A tryptophan on a helix near the end of the target, a VRR-NUC domain-containing protein, lay at the centre of the site covered by this nanobody. No one measured binding here: every structure and outcome came from computational prediction.

The target: MAAEKKFENEIKKFLSDLPHTWFFKYWAGPYSKSGIPDIIACVDGHFVGIEVKAPNGKPSELQKRNVRLIQECRGLGYILYPKDFEQFKKDMWELLNG

The starting nanobody: QVQLQESGGGLVQAGGSLRLSCAASGSISSRNPMGWYRQAPGKEREFVAAIFGSGRTVYADSVKGRFTISRDNAKNTVYLQMNSLKPEDTAVYYCAVARSRRGGSSYWGQGTQVTVSS

Predicted complex (target, then binder):
Amino acid sequence: MAAEKKFENEIKKFLSDLPHTWFFKYWAGPYSKSGIPDIIACVDGHFVGIEVKAPNGKPSELQKRNVRLIQECRGLGYILYPKDFEQFKKDMWELLNG
Amino acid sequence: QVQLQESGGGLVQAGGSLRLSCAASGSISSRNPMGWYRQAPGKEREFVAAIFGSGRTVYADSVKGRFTISRDNAKNTVYLQMNSLKPEDTAVYYCAVARSRRGGSSYWGQGTQVTVSS
Repeated sequence: MAAEKKFENEIKKFLSDLPHTWFFKYWAGPYSKSGIPDIIACVDGHFVGIEVKAPNGKPSELQKRNVRLIQECRGLGYILYPKDFEQFKKDMWELLNG
Repeated sequence: QVQLQESGGGLVQAGGSLRLSCAASGSISSRNPMGWYRQAPGKEREFVAAIFGSGRTVYADSVKGRFTISRDNAKNTVYLQMNSLKPEDTAVYYCAVARSRRGGSSYWGQGTQVTVSS
């Protein structure tokens, strides 16, 4: 969907701006685990998994489960809509500001 | 080491404006995000605004639309333009730099007082 891809690109551009940050777009193959977040990042030593959604997008149960499991492992798991981007930026600032 | 020097605070009437400056010196990169926090007496320090290396910004809801953060990379200086000031904006404003884990030091300025009278 064009809106979701546009938002994903915005997130990647933002992450490219951050110091101490490494990330990649996760592309599922035929043998991949299902429901893995779209973007995987390490931000100042913290694991960040981001499931990207257009405003009307709905996450699958597997996507929700994976995000929750990341959170339970003390990582930062997101199902991220455009309306959440401001808070996401605040969260990244807090990780980097320590 | 990084040193941060805030300036521009003062006393202003409600509805007025102030512009805060924070000059950074030492080992700092234009890629390091910079931002502002504030703390009123008896309250916890709260986030105000931050600016990232590309110029992308984020604001607390309470100041969005009234405050503008900007950055001059050539001077390693961040600014906070504060318009339509309210008495509840009264606080000590602190400049911050997003620190590297290496080094371990907090990168905070000494603060500048902003007082908004009704």

Numbering runs sequentially along each chain, without an antibody scheme. The tryptophan, target Trp93, was surrounded by the binder's Pro33, Tyr37, Phe47, Ala50, Phe52, Ala96 and Ala98. Every replacement below was in the binder and was made on the current lead, initially the starting sequence.

The first design was Phe52Tyr/Arg56Ser/Val58Asp, all in CDR2. Phe52 had packed against target Phe14, Leu18 and Trp93; Arg56 against Lys13 and Phe14, with a salt bridge to Asp17; and Val58 against Glu86, Lys89 and Lys90. With these replacements, predicted affinity fell sharply. No reliable complex emerged, and the blame could not be divided.

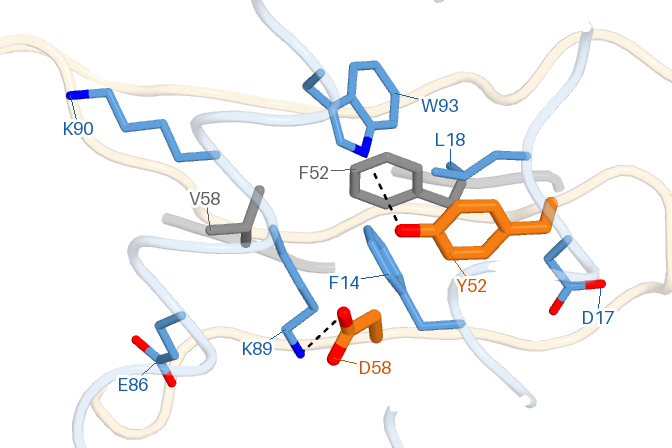
Phe52Tyr and Val58Asp near target Phe14, Lys89 and Trp93, with old side chains gray, new ones orange and target residues blue. Each close-up shows one of several predicted models, with close polar atoms joined by dashes; the text follows the consensus of the predictions, so the two can differ.

Arg56Phe on its own exchanged that salt-bridging arginine for an aromatic ring. This variant was predicted to bind more tightly and became the current lead. Phe56 lay against target Glu10, Lys13, Phe14, Phe85 and Lys89. Nestling among aromatic rings and the hydrocarbon stems of charged residues was probably worth more than the salt bridge.

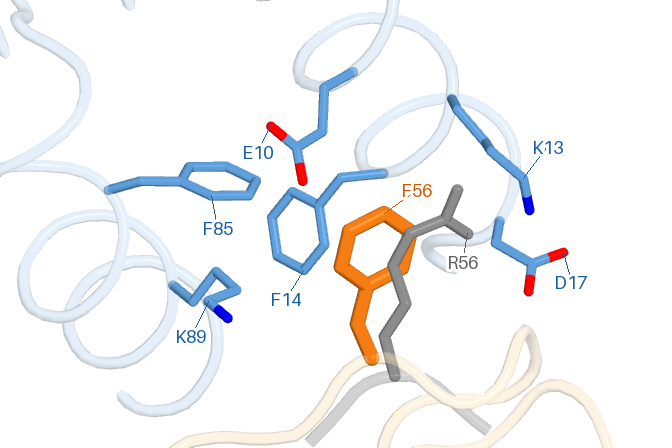
Arg56Phe with target Glu10, Lys13, Phe14, Asp17, Phe85 and Lys89.

Phe52Val shrank the side chain that now touched target Phe14, Leu18, Lys89 and Trp93. The modelled interaction was badly undermined. Valine reached only Phe14, apparently too short to span the hydrophobic patch.

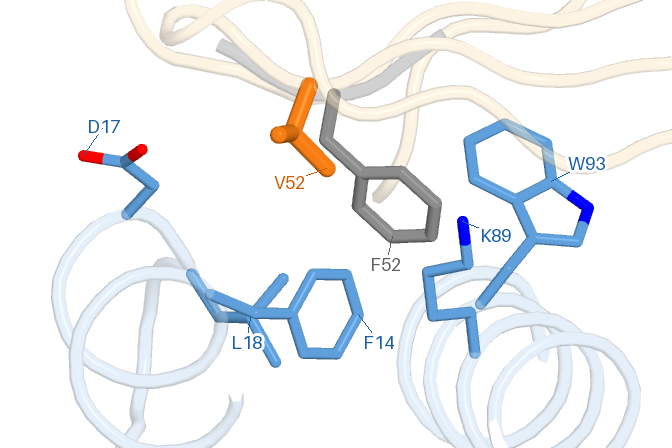
Phe52Val with target Phe14, Leu18, Lys89 and Trp93.

Tyr107Ile changed a CDR3 residue with no lasting hold on the target. Predicted binding became neither stronger nor weaker, and the lead stayed. Isoleucine made no steady contact either.

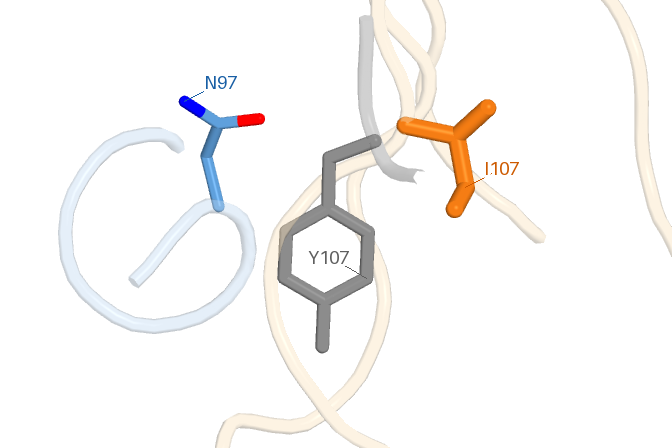
Tyr107Ile with target Asn97.

Next came Pro33Tyr/Gly53Ala/Val58His. Pro33, in CDR1, had rested on target Pro19 and Trp93, Gly53 had grazed Asp17, and Val58 had met Glu86 and Lys90. The prediction classed this design as strongly affinity-reducing. It found no dependable placement, perhaps because each replacement added bulk to a close fit.

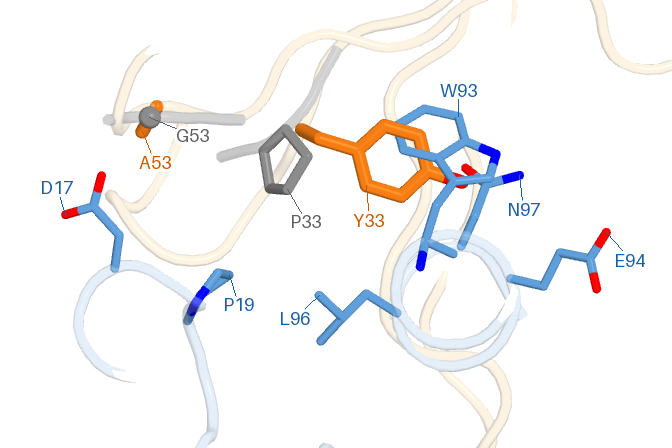
Pro33Tyr and Gly53Ala laid onto the earlier design's pose, near target Asp17, Pro19 and Trp93.

Ala98Ser added a hydroxyl to a CDR3 residue touching target Trp93, Leu96 and Asn97. It came out level with the current lead in the prediction and was not kept. Serine retained only Leu96, suggesting that the other contacts contributed little.

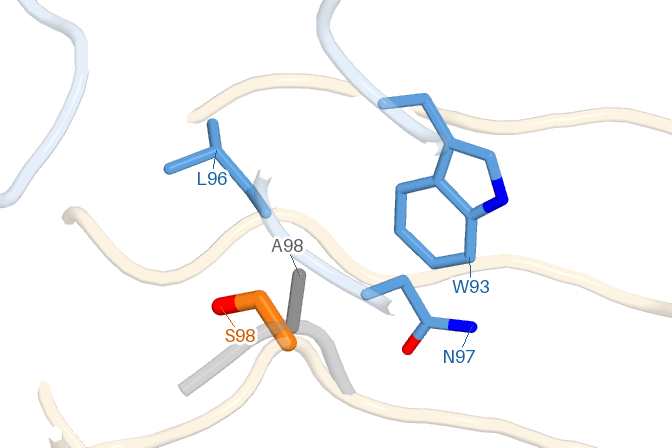
Ala98Ser with target Trp93, Leu96 and Asn97.

Phe52Leu put an aliphatic side chain where the ring met target Phe14, Leu18, Lys89 and Trp93. Computed affinity dropped steeply, and no convincing complex formed. Hydrophobicity alone seemed insufficient without the ring's reach and flat face.

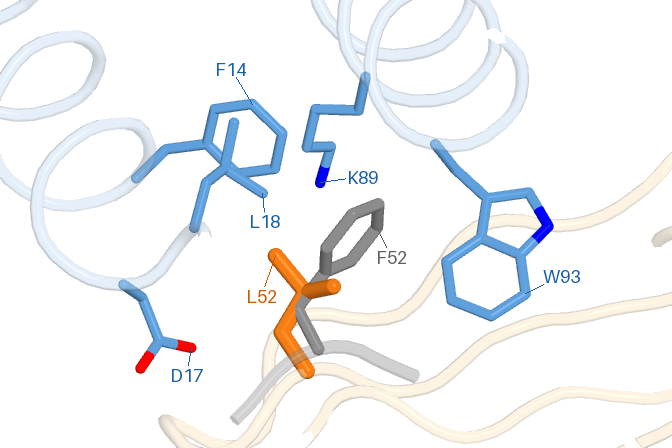
Phe52Leu with target Phe14, Leu18, Lys89 and Trp93.

Phe52Tyr/Phe56Val/Arg99Leu altered both CDR2 rings flanking target Phe14, along with Arg99, whose backbone hydrogen-bonded to target His20. This variant was expected to bind far less tightly than the current lead. Its placement was uncertain. Disturbing both rings was a plausible cause, though no replacement was isolated.

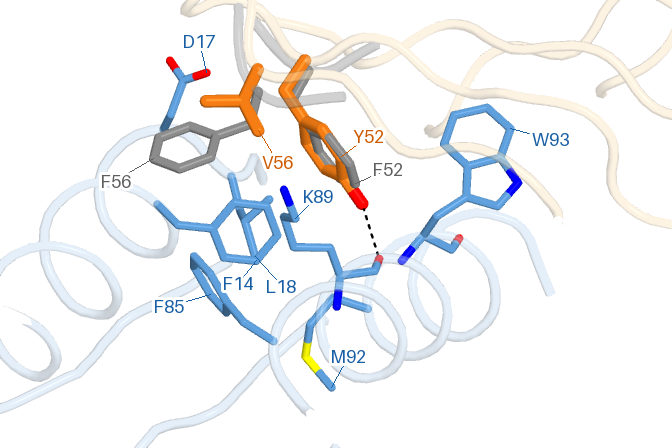
Phe52Tyr and Phe56Val with target Phe14, Leu18, Phe85 and Trp93.

In Val58Thr/Arg99Lys/Arg102Pro, the outgoing valine had touched target Glu86 and Lys90, Arg99 had its backbone bond to His20, and Arg102 had no steady partner. The modelled interaction was reinforced, and all three replacements entered the lead. Thr58 hydrogen-bonded to target Glu86 while packing against Lys89 and Lys90. Lys99 kept the His20 bond and added a salt bridge to Asp44 and a backbone bond to Leu96. Pro102 settled on His20, and the binder's Gly103 backbone bonded to Asp44. Better polar pairing and a stiffer loop may both have helped.

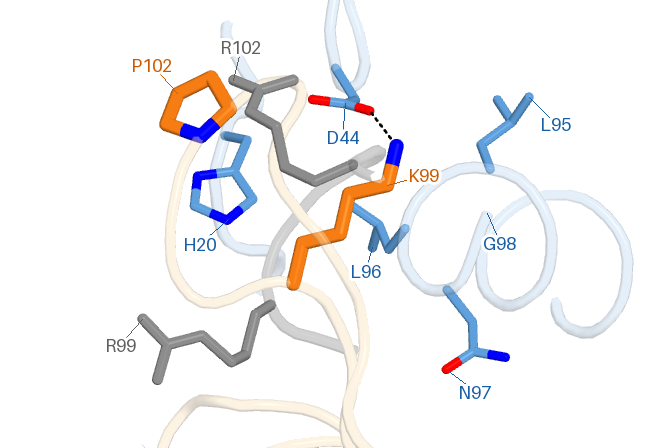
Arg99Lys and Arg102Pro with target His20, Asp44 and Leu96.

Phe52Leu/Thr58Asp replaced the ring on target Trp93 and the threonine bonded to Glu86. The predicted effect was much weaker binding, with no trustworthy pose. Aspartate might have repelled Glu86, but Phe52Leu had been damaging enough alone.

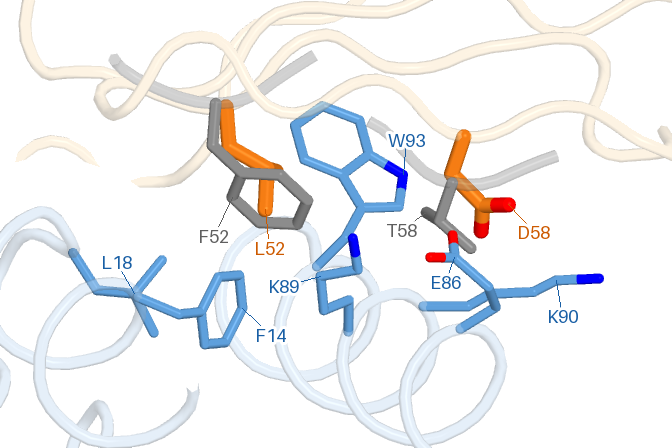
Phe52Leu and Thr58Asp with target Phe14, Glu86, Lys90 and Trp93.

Gly35Met/Ala98Leu/Arg101Tyr changed a glycine skimming target Trp93, the alanine on Leu96 and an arginine brushing His20. The design was classed as far lower in predicted affinity. It could not be placed reliably, possibly because larger side chains at 35 and 98 crowded the tryptophan's helix.

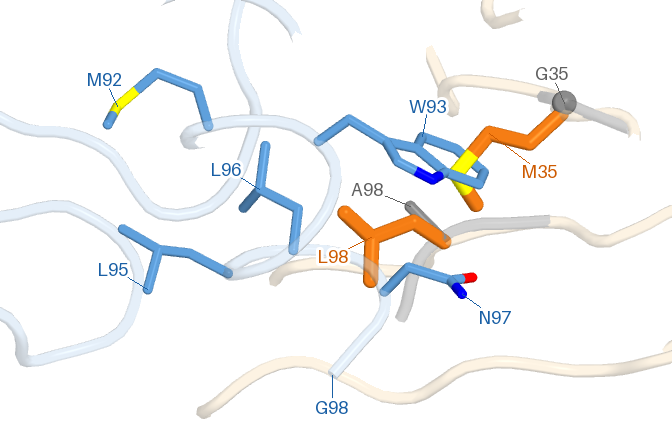
Ala98Leu and Gly35Met laid onto the earlier design's pose, near target Trp93 and Leu96.

Phe52Leu/Thr58Phe/Ser100Asp revisited the residues on target Trp93 and Glu86, plus a CDR3 serine lightly touching His20. It finished far behind the current lead in the prediction. Leu52 touched target Phe14, Asp17 and Leu18 but missed Trp93. Phe58 reached Lys89 and Trp93 while giving up the Glu86 bonds, and Asp100 still only brushed His20. A ring at 58 apparently could not stand in for the one at 52.

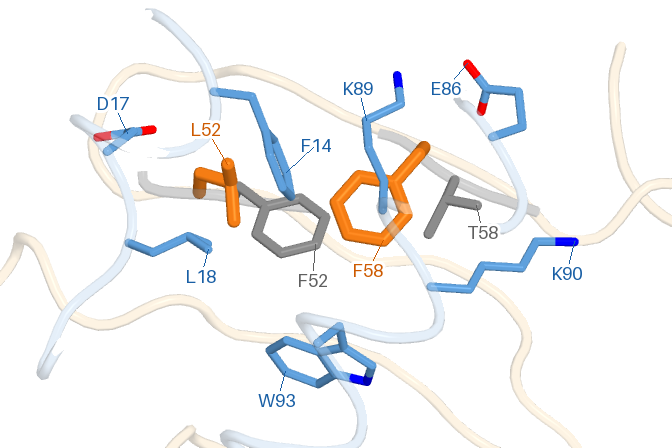
Thr58Phe and Phe52Leu with target Phe14, Glu86, Lys89 and Trp93.

Pro33Tyr/Ala98Gln enlarged the proline on target Pro19 and Trp93 and the alanine on Leu96. Predicted affinity decreased greatly, and no credible pose remained. Crowding was again a reasonable guess, though either replacement could have caused it.

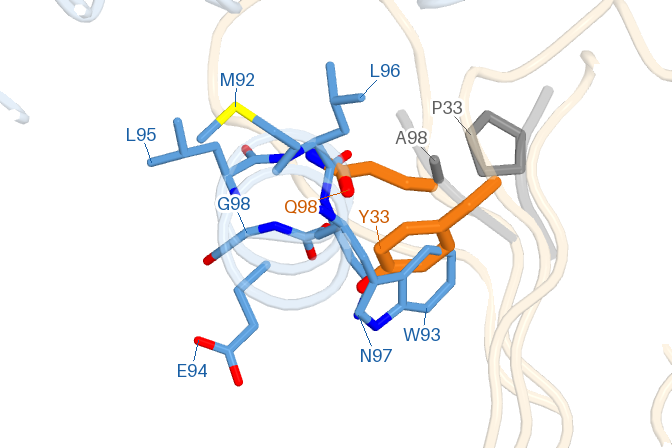
Pro33Tyr and Ala98Gln laid onto the earlier design's pose, near target Trp93 and Leu96.

Phe52Asn/Thr58Pro removed the ring between target Phe14 and Trp93 and the hydroxyl beside Glu86. The variant was predicted to bind much less tightly, with no well-defined complex. Asparagine probably suited the hydrophobic patch poorly, and proline may have distorted the backbone.

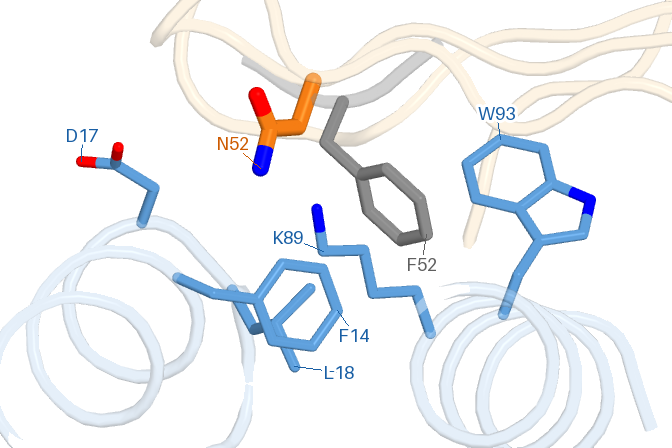
Phe52Asn with target Phe14, Leu18 and Trp93.

Ser54Lys/Ser106Gly replaced a CDR2 serine hydrogen-bonded to target Asp17 and a CDR3 serine bonded to the backbone of Asn97. The computed interaction was strengthened, and the pair joined the lead. Lys54 packed on Asp17 and bonded to it through its own backbone, while Gly106 paired backbone to backbone with Asn97. Positive charge near the aspartate, although no salt bridge appeared, or glycine's flexibility could have been responsible.

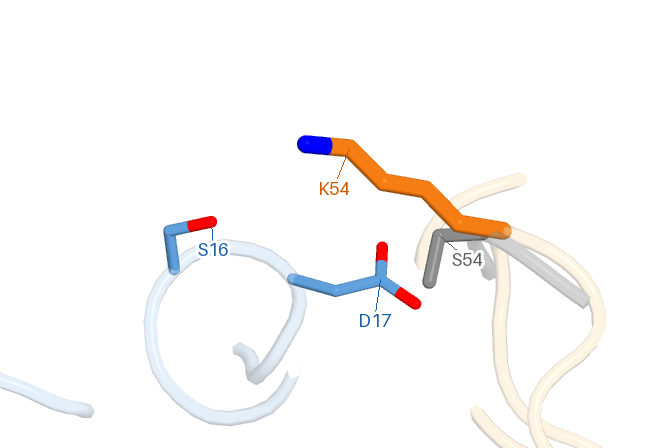
Ser54Lys with target Ser16 and Asp17.

Gly103Tyr put a large side chain on the CDR3 glycine whose backbone bonded to target Asp44. The expected effect was weaker binding. Tyr103 held no steady contact, and the binder's Lys99 lost a bond to the backbone of target Leu95. The loop may have needed a shape that glycine adopts most easily.

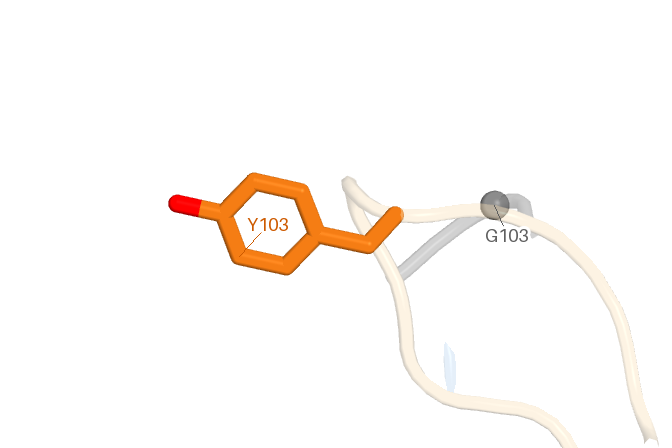
Gly103Tyr, with the old binder laid onto the new pose and no target residue close enough to draw.

Ser100Asn/Gly103Ala changed the serine grazing target His20 and that same glycine. The prediction marked it as heavily affinity-reducing. Asn100 packed on His20 and bonded to Asp44, but Ala103 lost its hold on Asp44, and Lys99 lost its bond to His20. This fitted a need for glycine, though Asn100 may have shared the blame.

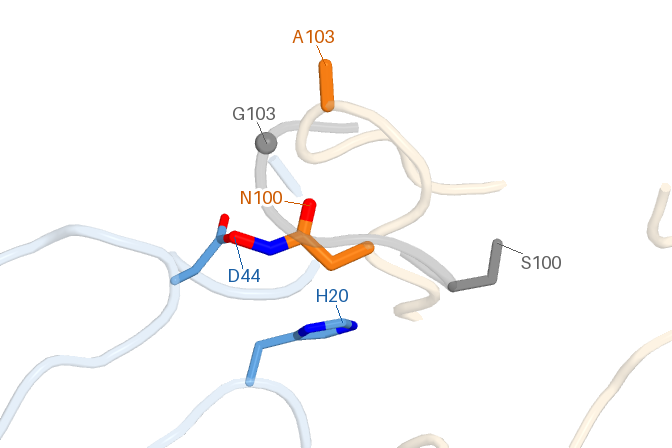
Ser100Asn and Gly103Ala with target His20 and Asp44.

Arg31Glu reversed the charge of a CDR1 residue hydrogen-bonded to the backbone of target Ser16, Asp17 and Leu18. Predicted binding came out level with the current lead, which was retained. Glutamate made no steady contact, and the contacts did not explain why the loss cost so little.

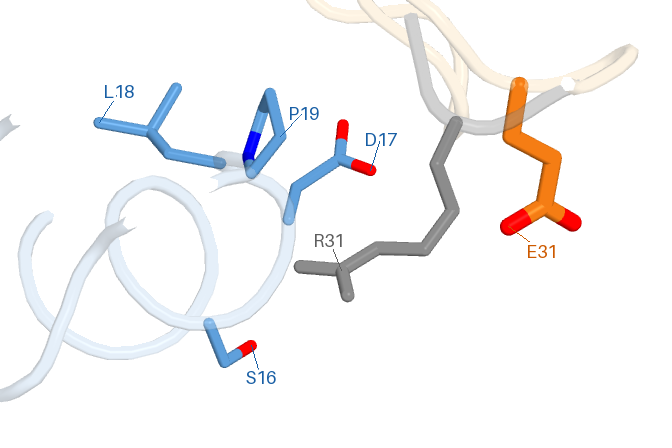
Arg31Glu with target Ser16, Asp17, Leu18 and Pro19.

Lys54Asn/Phe56Tyr changed the lysine on target Asp17 and the ring beside Phe14 and Phe85. Predicted affinity stayed put, and so did the lead. Asn54 kept the Asp17 contacts and added bonds to the backbone of target Lys13 and Phe14. Tyr56 had the same neighbours as phenylalanine, suggesting room for a hydroxyl.

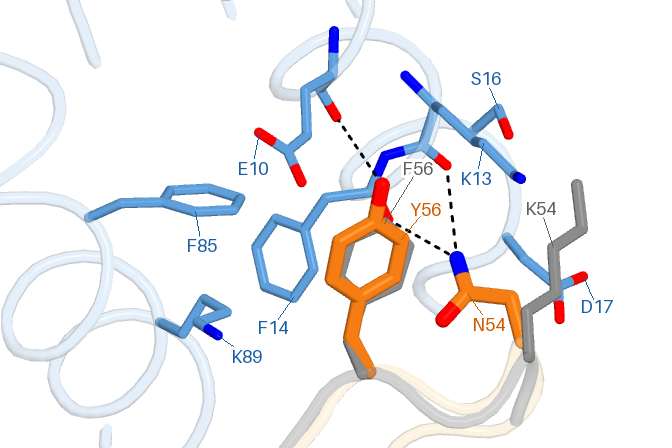
Phe56Tyr and Lys54Asn with target Lys13, Phe14, Asp17 and Phe85.

The best design overall carried Ser54Lys/Arg56Phe/Val58Thr/Arg99Lys/Arg102Pro/Ser106Gly. It was predicted to bind far better than the start, with a confidently modelled interface.

Its sequence: QVQLQESGGGLVQAGGSLRLSCAASGSISSRNPMGWYRQAPGKEREFVAAIFGKGFTTYADSVKGRFTISRDNAKNTVYLQMNSLKPEDTAVYYCAVAKSRPGGSGYWGQGTQVTVSS

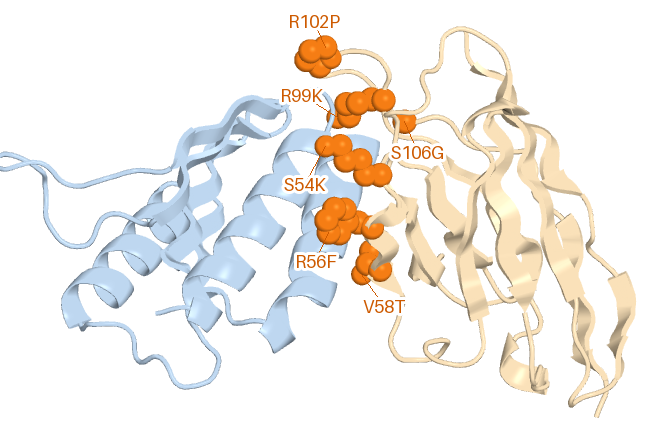
The whole final complex, with the target pale blue, the binder pale orange and side chains that differ from the start as orange spheres.

For this target, the predictions favored two aromatic rings in CDR2. Phenylalanine at binder position 52 bridged target Phe14, Leu18 and Trp93, and every design lacking it fell far behind. At 56, phenylalanine beat arginine beside target Phe14 and Phe85, and tyrosine appeared acceptable. Around the helix bearing Trp93, compact residues seemed to fit best: Pro33, Gly35, and alanine or serine at 98.

Toward the edges, the favored design used threonine at 58 against target Glu86, lysine at 99 against Asp44, proline at 102 on His20, and glycines at 103 and 106 for backbone bonds. Apart from Gly103, these arrived in groups, so their individual value remained uncertain. Binder positions 31, 54 and 107 looked more forgiving. The predictions argued against replacing Phe52 or Gly103 and, more tentatively, against adding bulk around target Trp93.